# Nanobody variants against phosphoribosyl-ATP pyrophosphatase

The target was phosphoribosyl-ATP pyrophosphatase from *Methanopyrus kandleri*.

Target sequence: MGDPEVLLEVYEVIRNRIEERPEGSYVAELTEDDDTKPAINKICEKIIEESGELILAAKDGDREGVVYESTDLIFHVLVLLAYLGIEIGEVFDEFERRRK

Starting nanobody, numbered sequentially along the chain: QVQLQESGGGLVQPGGSLRLSCAASGFELESSYMSWVRQAPGEGREWVSSIGGRFGLTYYADSVKGRFTIARDNVKNTLYLLMDSLKSDDTAVYYCAREARLSLFERGKYWGQGTQVTVSS

Structure prediction before any mutation:
Amino acid sequence: MGDPEVLLEVYEVIRNRIEERPEGSYVAELTEDDDTKPAINKICEKIIEESGELILAAKDGDREGVVYESTDLIFHVLVLLAYLGIEIGEVFDEFERRRK
Amino acid sequence: QVQLQESGGGLVQPGGSLRLSCAASGFELESSYMSWVRQAPGEGREWVSSIGGRFGLTYYADSVKGRFTIARDNVKNTLYLLMDSLKSDDTAVYYCAREARLSLFERGKYWGQGTQVTVSS
């Protein structure tokens, strides 16, 4: 069964891939400016793409698709946070601050 | 087996039009992020346009906005690039590219063989 701790583990892997930039890493490539586009544009386009896929899965009543696309959307939000140097705990703190 | 086969390139005068095709097999086009990328002689690869998965959002490089249109036909499983108002700077080999989701941290990148577009008077 799922445990929120997995998000922390995934975030740390993302951060390590951005820092170490191992050859062939999707995260390293996504977070690197290239001759075609700035990294920030690439990451943001993925977030919009995954949001659209999630919306379609939801409207189709595709339960498995909703889980799959939610995972991909959350993953790319984590990539954005790490790319910008925002610790995932800052988001958790914001949830706590606004919980009422 | 995944295959991408481009066609429709050729010699055209400035201001002319071409339609490039990319026939896909071994996967459904709407399941992948698909792109057109070009490479002029002595240059690096330049991203031209992309179309997303089922949602189908389209993206264009600034150099081609308003002149090129990416489209797909899911029945024929074929990706298109409709090129209008062609300029000499558009001369390049045009490649169809697929990004496949393999896992959370992995993507597969697949390329076709390319088709030559030459714009000259």

All structures and binding outcomes here were computed, and none was measured.

## R54N and R107W

The first variant replaced two binder arginines. In CDR2, R54 formed a salt bridge with target D60, lay against L56 and made a backbone hydrogen bond to E53. In CDR3, R107 rested on target Y26.

The variant came out far behind its parent, the starting design, in the prediction. It could not be placed reliably on the target. Removing positive charge may have hurt against this acidic surface, but the two replacements could not be judged separately.

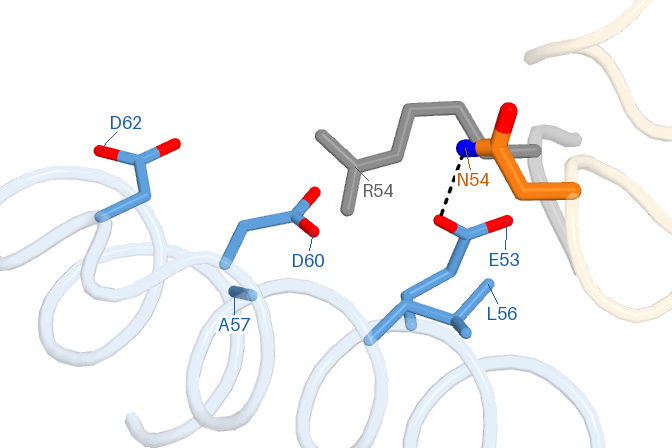
R54N near target E53, L56 and D60, with the old side chain in gray, the new one in orange and target residues in blue. In every panel, a dashed line is a polar contact in that particular model; the discussion ignores those that don't recur across predictions.

## F55V and R101P

Binder F55 covered target G52 and L56, and its backbone hydrogen-bonded to E53. In CDR3, R101 paired with an acidic cluster on the target, E50, E69 and D72, and touched Y68.

The prediction put this pair behind the parent. V55 touched only target G52 and P101 just grazed Y68, although binder Y59 gained packing and a hydrogen bond with target E49. The lost salt bridges were a likely cost, since proline has no charge and also restricts a loop's shape.

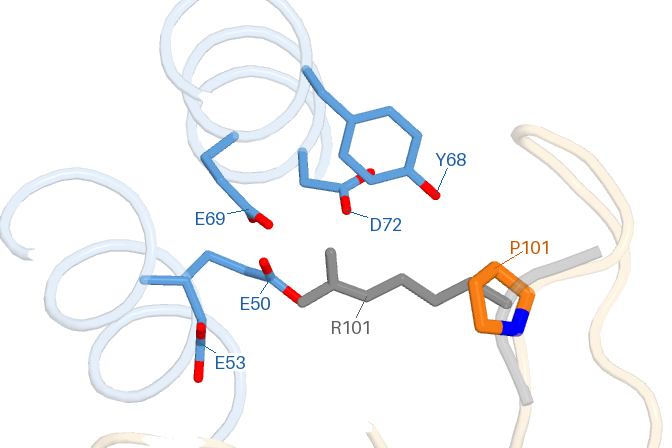
R101P beside target E50, Y68, E69 and D72.

## L57I and R101P

Here the proline replacement accompanied a change at binder L57, which leaned on target I48 from CDR2. R101 was the parent's link to the acidic cluster.

This combination fell far behind in the prediction, with no dependable bound arrangement. The missing arginine probably mattered again, and isoleucine, which branches closer to the backbone than leucine, may have added strain.

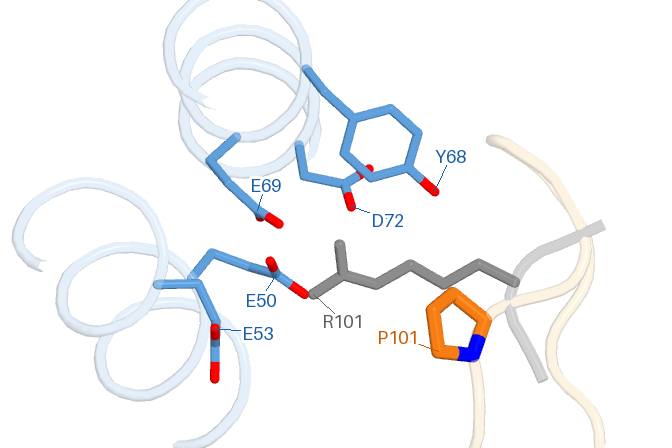
R101P with target E50, E53, Y68, E69 and D72.

## R54Y and R101Y

Tyrosines replaced binder R54, the partner of target D60, and binder R101, the partner of target E50, E69 and D72.

In the prediction, the variant landed far behind the parent. Its placement was too uncertain for new contacts to be read. Tyrosine can donate a hydrogen bond but cannot balance a carboxylate's charge, so the binder plausibly became a poorer match for the target's acidic helices.

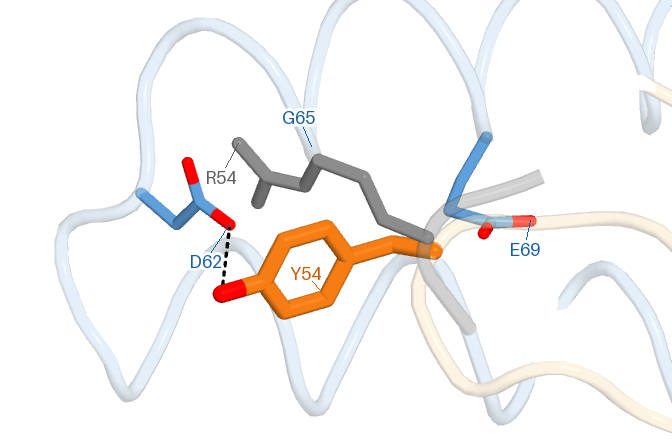
R54Y near target D62, G65 and E69, with the old binder laid onto the new pose.

## R101K and R107S

Both replacements lay in CDR3, where R101 engaged the target's acidic cluster and R107 lay against target Y26.

The pair came out far behind in the prediction, and no trustworthy pose emerged. Keeping a positive charge at binder position 101 was therefore insufficient here. Lysine may have failed to span the cluster as arginine did, serine may have been too short to cover Y26, or both.

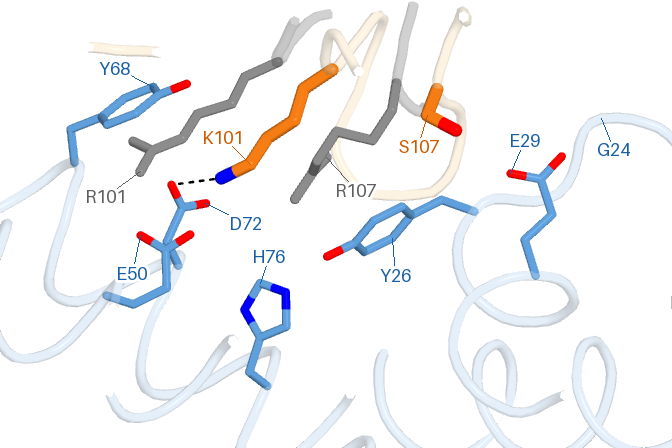
R101K and R107S with target Y26, E50, Y68 and D72.

## R54Q and F55T

Two CDR2 neighbors became neutral and polar. R54 and F55 both touched target L56 and made backbone hydrogen bonds to E53, while R54 also reached target D60 and F55 covered target G52.

The prediction placed this variant about level with the parent, which was retained. Q54 kept the backbone bond and rested on target E53, and T55 met target G52 and hydrogen-bonded to E49. Binder F105 gained target V10, while binder L57 left I48. The new contacts may have offset the losses, and the D60 salt bridge appeared dispensable.

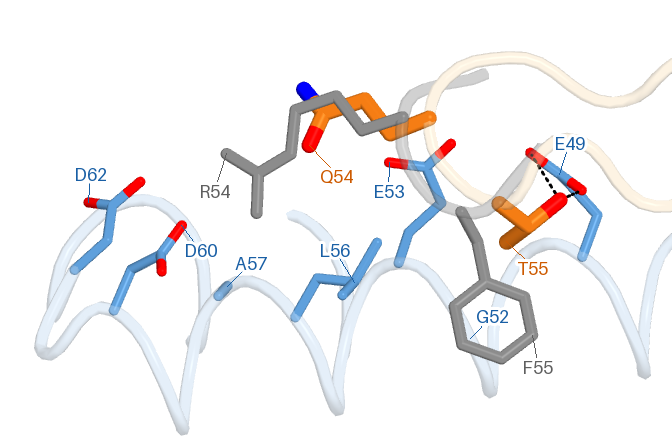
R54Q and F55T among target E49, G52, E53, L56 and D60.

## G53R

Binder G53, in CDR2, had no side chain to offer and made only a backbone hydrogen bond to target E49.

Arginine there came out ahead in the prediction, and the variant became the new parent. R53 kept the backbone bond, lay along target E53 and formed salt bridges with E50, E69 and D72. Binder R101 gave up its bridges to E50 and E69 and its packing on Y68, but still held D72. The benefit likely came from filling unused space and letting both CDR2 and CDR3 engage the acidic cluster.

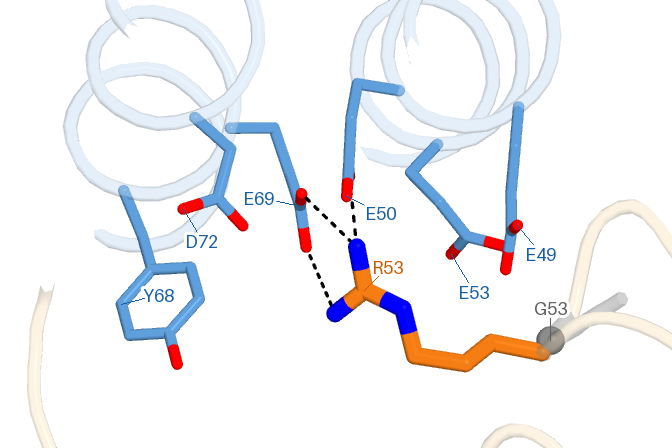
G53R with target E49, E50, E53, E69 and D72.

## L104W

In CDR3, L104 sat against the hydrophobic target residues V10 and F75. Tryptophan put a much larger side chain in its place.

This replacement finished behind the parent in the prediction. W104 kept target F75 but exchanged V10 for T71 and D72. Elsewhere, binder R101 gained contact with target Y68, and binder F105 made a backbone hydrogen bond with target Y26. Despite these additions, the bulky ring probably suited the patch less well, extending toward its polar edge.

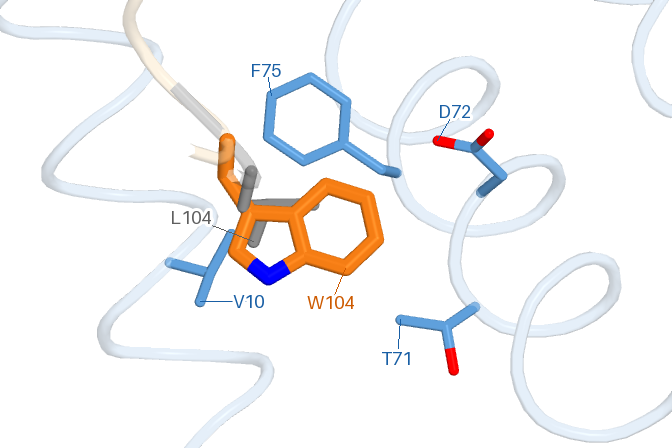
L104W beside target V10, T71, D72 and F75.

## G52S and F55V

The binder's own G52, in CDR2, only brushed target E49. Binder F55 lay over target G52 and L56, with a backbone hydrogen bond to E53.

Together the replacements came out ahead in the prediction, and both joined G53R in the parent. S52 settled against target E49, while V55 fitted against target G52 and E53 and kept the backbone bond. Binder L57 moved from target I48 to E49, and binder Y59 gained a hydrogen bond to E49 as R53 lost its own. A closer fit around that glutamate may explain the gain, though neither replacement was tested alone.

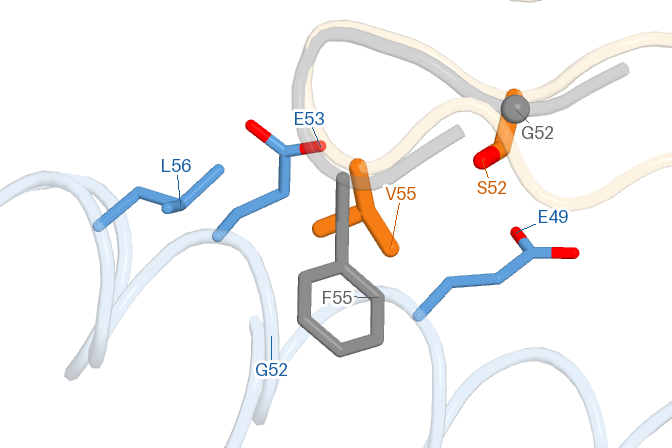
Binder G52S and F55V against target E49, G52, E53 and L56.

## T58L and R101K

Binder T58, in CDR2, had no lasting contact with the target. R101 by now hydrogen-bonded to target Y68 and paired with D72.

The predicted result was essentially a tie, so the parent stayed. L58 also made no steady contact, while K101 kept the D72 salt bridge and rested on Y68. With binder R53 covering the acidic cluster, lysine seemed adequate for the smaller role left at position 101.

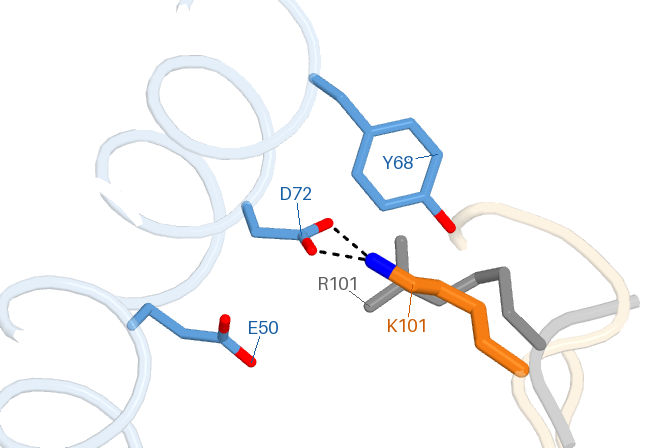
R101K near target E50, Y68 and D72.

## R53N and K109H

Binder R53 bridged to target E50, E69 and D72 and lay along E53. K109, in CDR3, formed a salt bridge with target E29.

The variant dropped behind in the prediction. N53 retained only the E53 contact, H109 found no steady partner, and binder E99 lost its salt bridge to target K46. A short, neutral side chain at position 53 may have supplied neither arginine's charge nor its bulk, although K109H could have shared the blame.

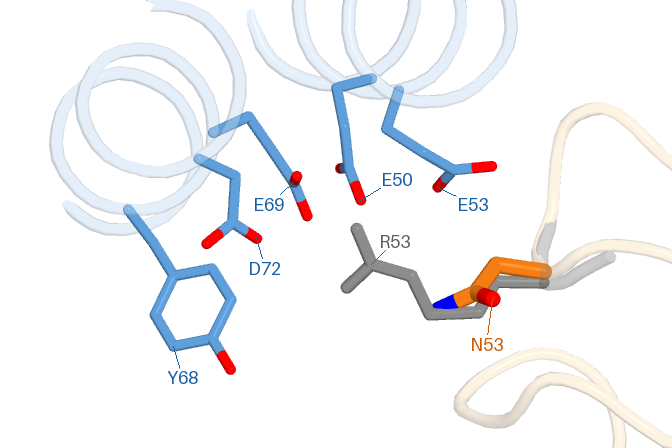
R53N with target E50, E53, E69 and D72.

## V55G

Binder V55 nestled against target G52 and E53, with a backbone hydrogen bond to the latter. Glycine removed its side chain altogether.

This single replacement came out far behind in the prediction. The backbone bond survived, but the packing vanished. Binder R54 lost target D60, binder Y59 lost target E45, and binder R53 sat near the like charge of target K46. Valine probably filled the shallow spot over the target's glycine and steadied CDR2, which a flexible glycine could not do.

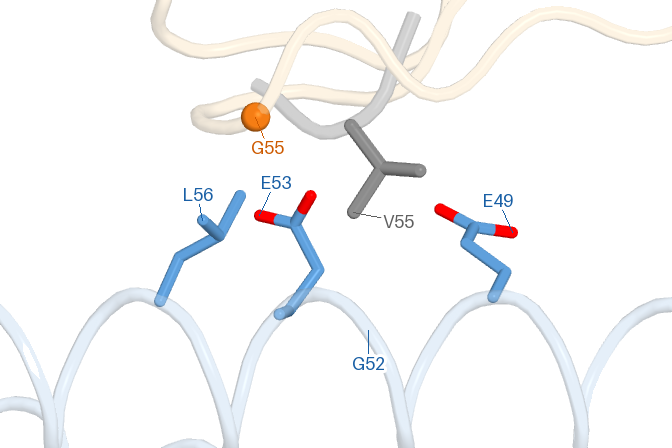
V55G opposite target E49, G52, E53 and L56.

## V55K and L57N

Two hydrophobic CDR2 residues became polar: V55, which touched target G52 and E53, and L57, which touched target E49.

The prediction left this variant far behind the parent, without a credible docking arrangement. Lysine may have been too long for the close approach to the helix, even with acids nearby, and asparagine may have sacrificed leucine's packing. Their effects could not be separated.

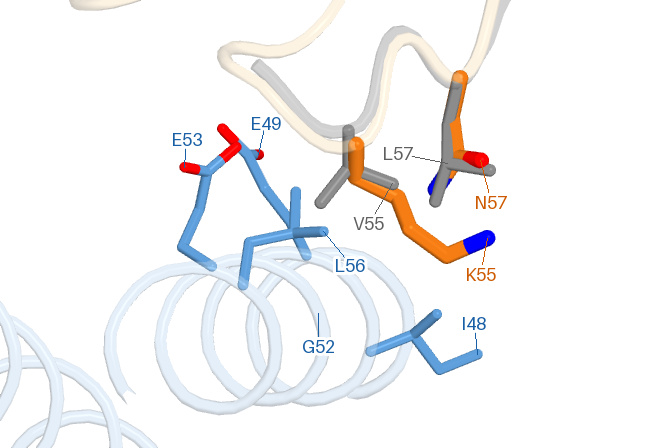
V55K and L57N near target I48, E49, G52 and E53.

## R101K

This time lysine was the only replacement. In the parent, binder R101 held target Y68 by a hydrogen bond and D72 by a salt bridge.

Variant and parent ran about even in the prediction, and the parent was kept. K101 formed salt bridges with target E50 and D72 and lay against Y68. This supported the idea that either positive side chain could serve once binder R53 was present.

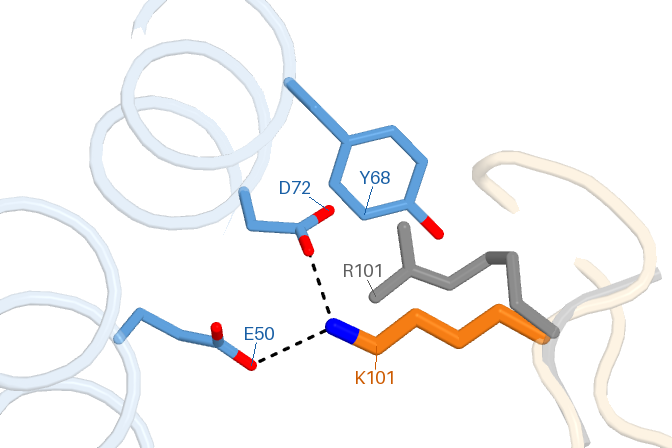
R101K alongside target E50, Y68 and D72.

## R53Y

An aromatic ring replaced binder R53, which had touched target E53 and paired with the acidic cluster.

The prediction showed little change, and arginine stayed in the parent. Y53 lay against target E49 and E53, while binder R101 recovered its salt bridge to target E69. A few contacts disappeared, including the one between binder E99 and target K46. Ring packing and help from R101 apparently made up for the missing charge.

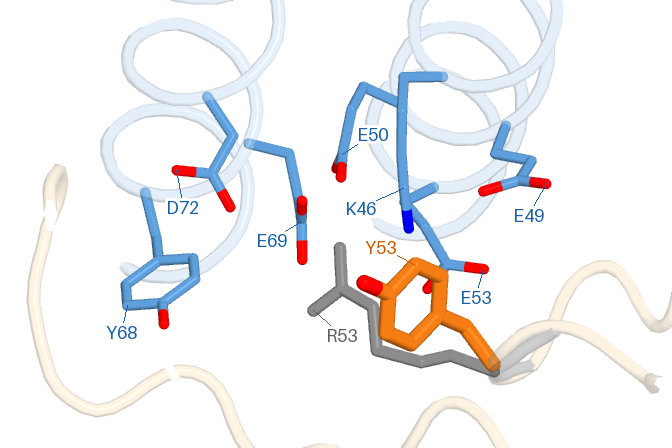
R53Y among target E49, E50, E53, E69 and D72.

## R101K and G108K

Two CDR3 positions became lysine. R101 contacted target Y68 and D72, whereas G108 had no consistent partner on the target.

This variant edged slightly ahead in the prediction, and both replacements were carried forward. K101 kept the D72 salt bridge, K108 made no steady contact, and binder K109 lost its bridge to target E29. Because R101K alone had been neutral, G108K seemed to tip the balance, by itself or in combination. The contacts did not explain the small gain.

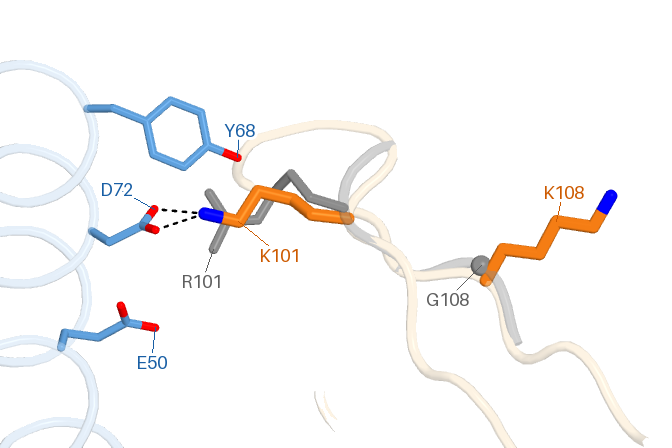
The R101K and G108K variant, with target E50, Y68 and D72.

## R107F

Binder R107 rested on Y26 in a target helix. Phenylalanine exchanged its flexible, charged side chain for a nonpolar ring.

The replacement came out behind in the prediction. F107 touched target S25, Y26 and E29, and binder K101, F105 and K109 gained contacts in the same area. However, framework residue W47 lost target T36 and K37, and binder R53 lost target D72. The local gains may have drawn the binder away from its other footholds.

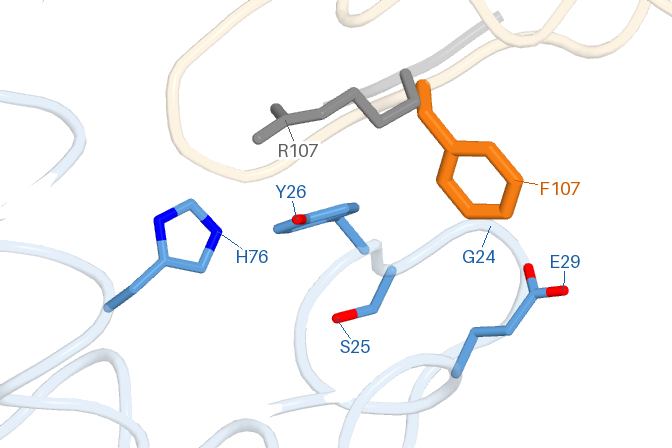
R107F beside target S25, Y26 and E29.

## R54H

Histidine replaced binder R54, which still paired with target D60, touched L56 and made a backbone hydrogen bond to E53.

Neither variant nor parent pulled clearly ahead in the prediction, so R54 remained. H54 kept the backbone bond and added packing and another hydrogen bond with target E53, while binder V55 picked up target L56. As with glutamine earlier, closer contact with E53 seemed able to stand in for the D60 salt bridge.

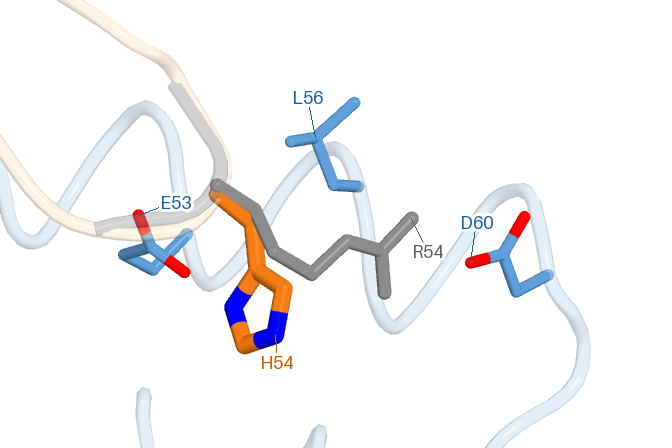
R54H with target E53, L56 and D60.

## L104I

Binder L104, lodged against target V10 and F75, was replaced by its isomer isoleucine.

The variant came out roughly level in the prediction and was not carried forward. I104 kept target F75, but both it and binder F105 lost target V10, while binder R54 gained a salt bridge to target E53. The patch appeared to tolerate a change in branching better than the bulk of tryptophan.

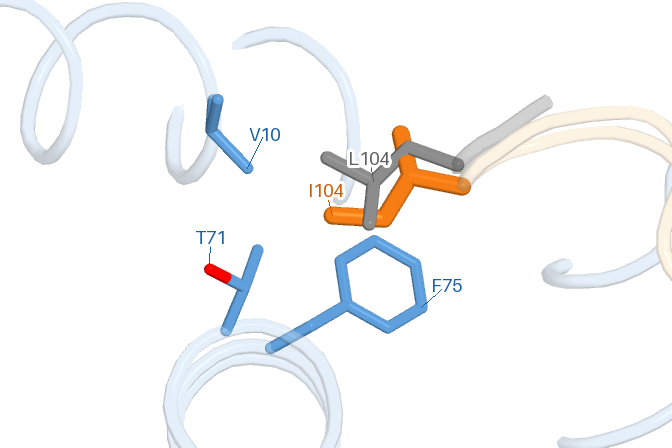
L104I near target V10, T71 and F75.

## The resulting design

The best design overall carried G52S, G53R, F55V, R101K and G108K. It came out far ahead of the start in the prediction, with a confidently modelled interface.

Final sequence: QVQLQESGGGLVQPGGSLRLSCAASGFELESSYMSWVRQAPGEGREWVSSISRRVGLTYYADSVKGRFTIARDNVKNTLYLLMDSLKSDDTAVYYCAREAKLSLFERKKYWGQGTQVTVSS

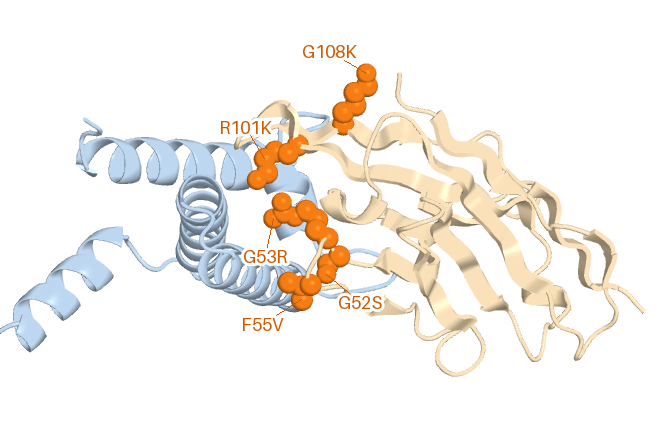
The whole final complex, with the target in pale blue, the binder in pale orange and side chains that differ from the start as orange spheres.

## What this target wants from a binder

The predictions favored positive charge facing the target's E50, E69 and D72, supplied by arginine at binder position 53 and lysine or arginine at 101. Tyrosine was an even trade at 53 while R101 was there to help. Along the target helix bearing E49, G52 and E53, they favored a close CDR2 fit from binder S52, a compact V55, L57 and the hydrogen-bonding Y59. Position 54 was more forgiving, accepting polar replacements that kept its backbone bond to target E53.

In CDR3, the favored arrangement placed a medium-sized aliphatic residue at 104 against target F75, and arginine at 107 against target Y26. Binder F105 covered target V10, V13, I14, V27 and F75, while binder Y33 met target E49 and W47 met the target's T36 and K37. These aromatic residues were never varied, so their importance was inferred from contacts alone.

The predictions disfavored glycine at binder position 55, tryptophan at 104 and phenylalanine at 107, the last two despite added contacts. They also went against paired replacements that removed the charge at 101 or made both 55 and 57 polar. Overall, they favored side chains that fitted their own patch without costing the binder its hold elsewhere.